# Side-chain changes in a minibinder against L-carnitine dehydrogenase

The target is L-carnitine dehydrogenase.

Target sequence: MALMEIRVAPEWVDYNGHMNDAEYARVFSLGVEALMDAIGLDEAGRARHGYTLYTLETHLCYRREAHEGQPLSVEVTVLARDAKRLHVFFTLHDSEGSLLATSEQMLMGIDSDAGRPAPFPEAVASVIETLPAAAEGDWPELAGRRIGLPARR

Starting binder: NKYYTLEFTHNGKEYIVFILYNKKYYTVSFRFIPKDKDDFVYDDDNFFALQMLSKEDFDKLIELLKKIR

All structures here are predicted, and the effect of each change is inferred from those predictions rather than measured.

## The binder's strands and the loop beside target T55

The first step is R31V, on the binder's third strand, where the arginine lies against target E57 and I147. Carrying R31V, the binder is predicted to be essentially unchanged in binding relative to the starting design, which remains the template for the next change.

The valine still reaches E57 but gives up I147. Elsewhere, binder Y25 meets target R145 and binder I33 meets target L149, while binder K66 leaves target N20. These small gains and losses may simply cancel.

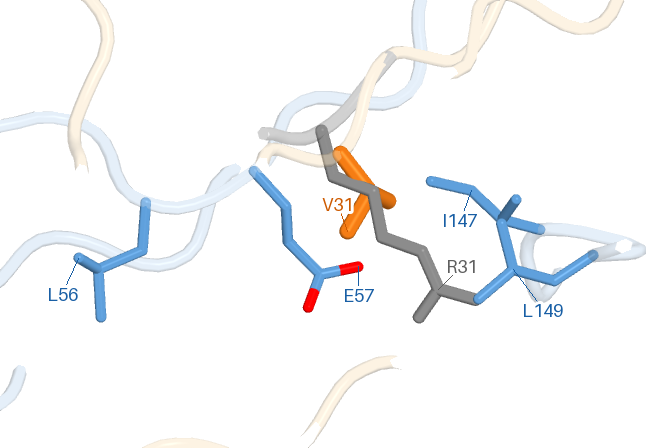
R31V, with the old side chain in gray, the new one in orange, and target L56, E57, I147 and L149 in blue. In every panel, a dashed line is a polar contact in that particular model; a bond that most other predictions lack is treated as absent in the text.

Next comes Q51Y, in a binder loop. The glutamine rests on target Y54 and T55 and hydrogen-bonds to both the backbone and the side chain of T55. The computed result for Q51Y is much weaker binding to the target, and the template keeps its glutamine.

The variant has no reliable placement, so there are no new contacts to read. A glutamine amide can donate and accept hydrogen bonds within a small space, and a bulky tyrosine probably cannot reproduce that geometry.

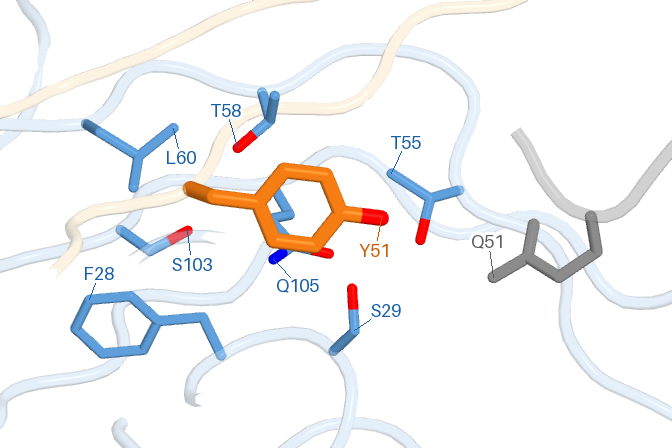
Q51Y laid onto the template's pose, with target residues including F28, T55, T58 and L60.

F18V alters the binder's second strand, where the phenylalanine leans on target L149. With F18V, the binder is expected to be on par with the template, and the change is not kept. The shorter valine makes no consistent contact with the target, which suggests that the ring's contact with L149 contributes little.

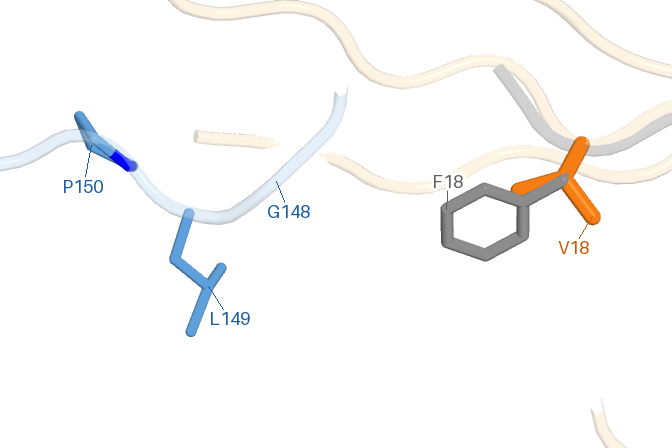
F18V beside target G148, L149 and P150.

Back on the third strand, the next step is F30I. Binder F30 pairs its backbone with that of target T58, as neighboring strands do in a sheet, and also packs against that residue. Against the target, F30I makes for a better binder in the prediction, and this variant becomes the template.

Isoleucine keeps both interactions with T58, and the differences appear around it. Binder N22 now touches target I147, binder Y25 reaches target R145, and binder R31 hydrogen-bonds to the I147 backbone, while binder K66 loses target N20. A beta-branched side chain favors an extended backbone, so isoleucine may help the paired strand settle while keeping the position hydrophobic.

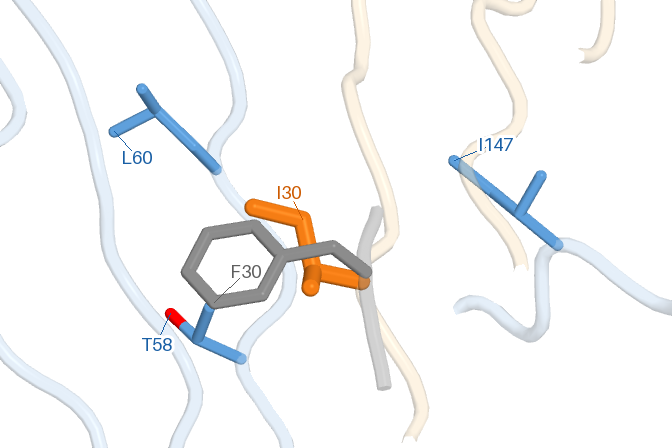
F30I with target T58, L60 and I147.

## Loops facing the target's C-terminal stretch

D39L replaces a binder loop aspartate that sits against target L149. With D39L, the modelled interaction is largely undisturbed, and the template stays as it is.

Although leucine looks like a natural partner for L149, it finds no lasting hold on the target. Binder K66 regains target N20, but binder R31 loses its hydrogen bond to target I147 and binder R69 comes away from target Y62. A hydrophobic side chain presumably helps only if the loop holds it against its partner.

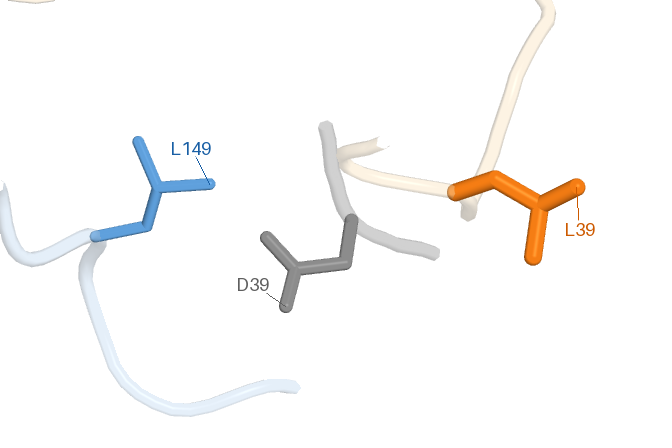
D39L near target L149.

In another binder loop, Y25Q replaces the tyrosine lying against target R145. Carrying Y25Q, the binder has about the same predicted binding as the template, so the tyrosine stays. The glutamine only grazes target C61 and R145, and the same contacts of binder R31 and R69 drop out as in the previous step. Neither those contacts nor the ring against R145 appears essential.

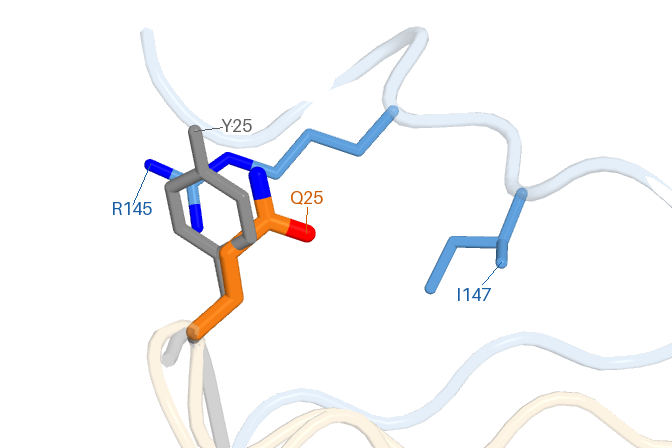
Y25Q with target R145 and I147.

## Along the third strand

I33F changes a binder strand residue that touches target L149 in the template. Computed binding for I33F is far weaker, and the change is set aside. The prediction yields no trustworthy arrangement of the complex. The ring may be too large for the space beside L149, or the strand may miss its beta-branched residue.

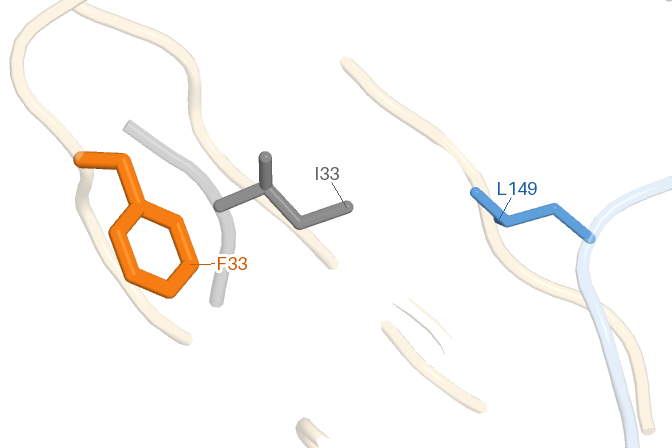
I33F superimposed on the template's pose, beside target L149.

One residue earlier is F32P, where the binder's phenylalanine only brushes target T55 and L56. F32P is expected to give a much poorer binder than the template, and it is not carried forward.

The variant cannot be placed with confidence, and the loss of such light contacts hardly explains that. The backbone is the likelier cause: proline lacks an amide hydrogen and restricts the chain's geometry, which could distort the strand that pairs with the target.

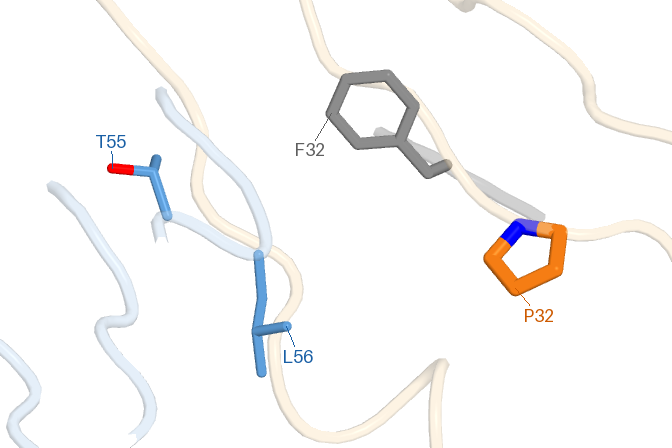
F32P laid onto the template's pose, with target T55 and L56.

I30E returns to the binder isoleucine that pairs with and lies against target T58. Against the target, I30E makes for a far worse predicted binder, so isoleucine stays. No dependable binding mode emerges. Glutamate could in principle make the same backbone hydrogen bonds, which points to the side chain, perhaps to the cost of taking a carboxylate out of water at a site that has accepted phenylalanine and isoleucine.

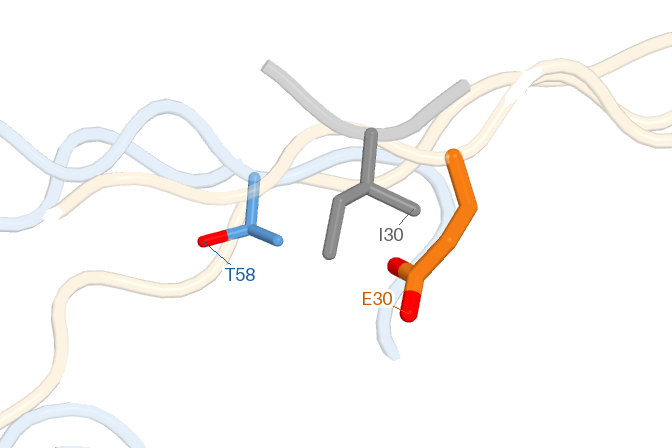
I30E overlaid on the template's pose at target T58.

## Around target D21, E57 and T58

R69E reverses the charge of the binder's last residue, which forms a salt bridge with target D21 and rests against both D21 and target Y62. Due to R69E, the modelled interaction is severely undermined, and the arginine is retained. Where this variant would sit is uncertain, but a reasonable inference is that attraction to D21 has become repulsion between two acids.

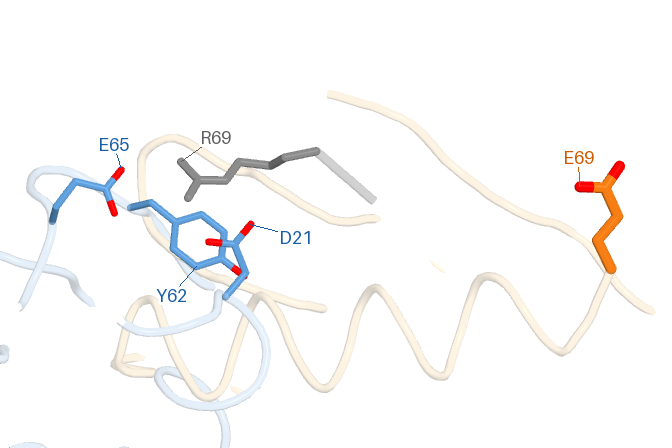
R69E laid onto the template's pose, with target D21, Y62 and E65.

The next step is R31E. In the template, binder R31 lies along target E57 and forms a salt bridge with it, hydrogen-bonds to the backbone of target I147, and sits close to the like charge of target R146. Carrying R31E, the binder is predicted to be greatly impaired in binding relative to the template, which keeps R31.

There is no reliable complex to inspect, but the earlier valine is informative. It is tolerated in the starting design, so a positive charge does not seem strictly necessary. The trouble is more likely a negative charge next to E57, which any attraction to R146 fails to offset.

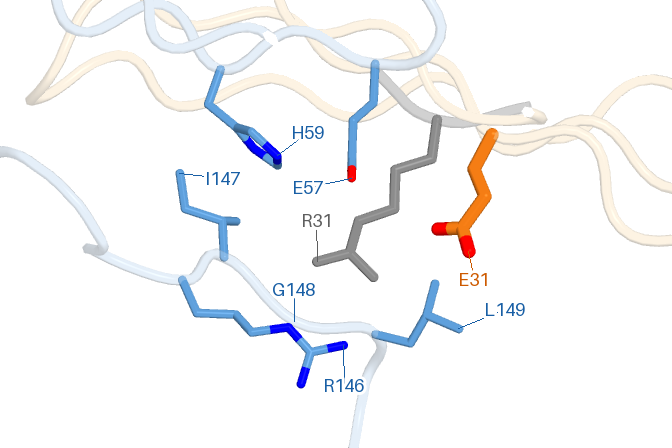
R31E superimposed on the template's pose, with target residues including E57, H59, R146 and I147.

I30Q puts a neutral amide in place of the binder isoleucine paired with target T58. The computation for I30Q gives much weaker binding, and the template is again unaltered.

This variant also lacks a well-defined position on the target. Since glutamine and glutamate both fare badly, charge alone cannot be the explanation. Taken together, the residues tried here suggest that position 30 needs a hydrophobic side chain, whether for the interface or for the binder's own fold.

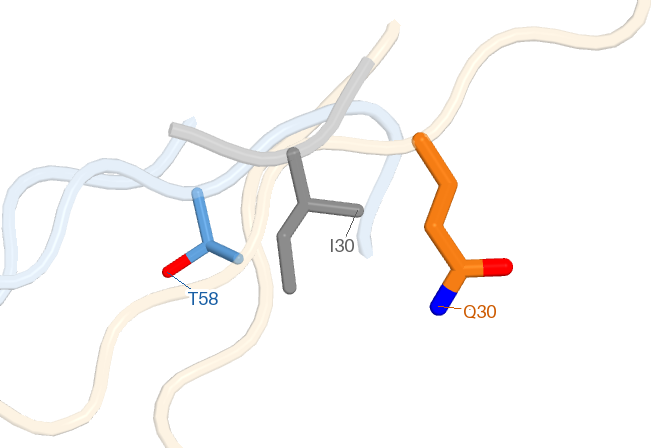
I30Q overlaid on the template's pose at target T58.

## The first strand, loops and helix

Y3N lies on the binder's first strand, where the tyrosine rests on target P150. With Y3N, the prediction is a far poorer binder than the template, and the change is dropped. The complex is too uncertain to show what asparagine does. Aromatic rings often stack well on proline, so that loss may matter, although the tyrosine could equally be supporting the binder's own sheet.

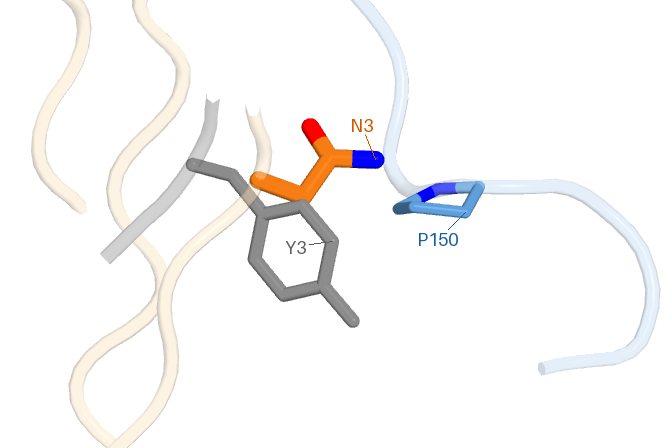
Y3N laid onto the template's pose, beside target P150.

F48A cuts back a binder loop phenylalanine that makes only glancing contact with target L56. Against the target, F48A makes for a far better predicted binder, and it joins F30I in the template.

The alanine is just as marginal against L56. Farther off, binder T27 takes over from binder S29 in packing against target H59, and binder F18 leaves target L149 and P150. These shifts do not explain so large a gain. Possibly, removing a bulky ring lets the loop seat its neighboring residues more comfortably.

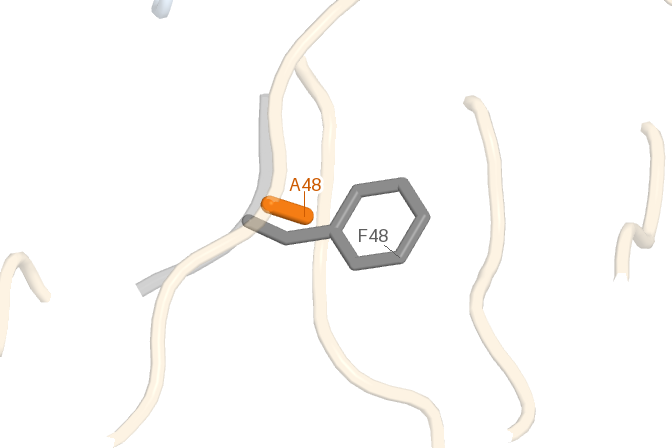
F48A, with no target residue close enough to be drawn.

Y25M revisits the binder loop tyrosine that lies against target R145. Under Y25M, the computed interaction is essentially undisturbed, and the change is not adopted. Methionine only skims R145. As with glutamine, loosening this contact seems to cost little, so the position appears permissive.

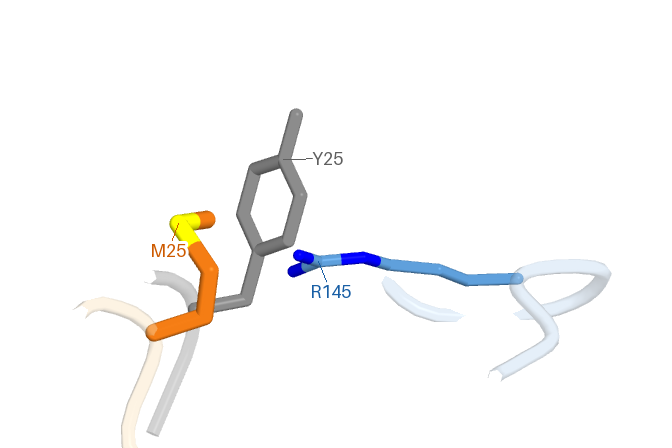
Y25M beside target R145.

I62L is in the binder's helix, where the isoleucine lightly touches A22 and R26 on a target helix. Carrying I62L, the binder is predicted to be improved in binding relative to the template, and the change is kept.

Leucine remains in light contact with A22 and R26 and now also brushes target A25, which is little to account for the gain. Leucine generally suits a helix better than beta-branched isoleucine does, so it may steady the binder's helix or ease its fit against the target.

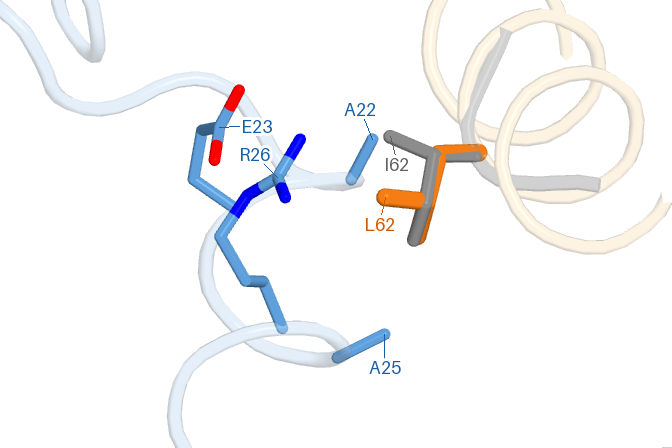
I62L facing target A22, E23, A25 and R26.

## The interface as a whole

The best design of the series carries F30I, F48A and I62L. Its complex is predicted with confidence, and its computed binding is far better than that of the starting design.

Final binder: NKYYTLEFTHNGKEYIVFILYNKKYYTVSIRFIPKDKDDFVYDDDNFAALQMLSKEDFDKLLELLKKIR

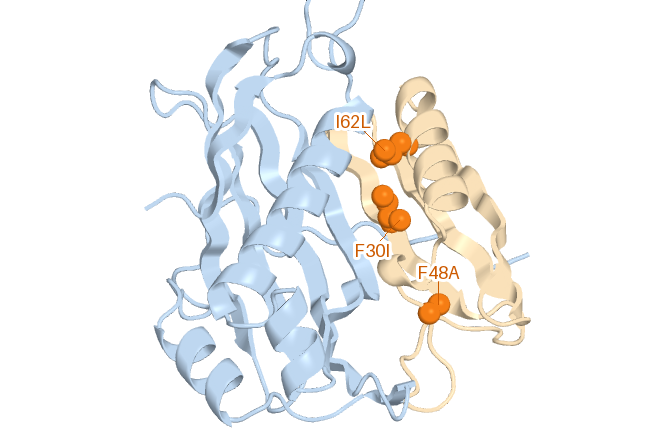
The whole final complex, with the target in pale blue, the binder in pale orange, and the side chains changed by F30I, F48A and I62L as orange spheres.

The predictions favor a binder that extends the target's sheet. Binder Y26, V28 and I30 pair their backbones with target Y62, L60 and T58, respectively. Position 30 does best with a hydrophobic side chain, with isoleucine ahead of phenylalanine, and isoleucine is also preferred to phenylalanine at binder position 33.

The following loop continues the grip. Binder L50 pairs with the backbone of target T55, binder Q51 hydrogen-bonds to the same residue, and a small alanine is favored over phenylalanine at binder position 48. Binder F47 rests on target I110 and P117, while binder D44 and D45 form salt bridges with target K84 and R116, though no step tests these residues.

Toward the binder's C-terminus, the predictions favor leucine at position 62 and arginine at position 69, opposite target D21. Binder Y3 is worth keeping even though it is not among the final contacts, whereas binder positions 18, 25 and 39 tolerate the replacements tried.

What the predictions disfavor in the binder is an acid facing target D21 or E57, a polar side chain at position 30, proline within the pairing strand, and a large ring in place of Q51 or I33.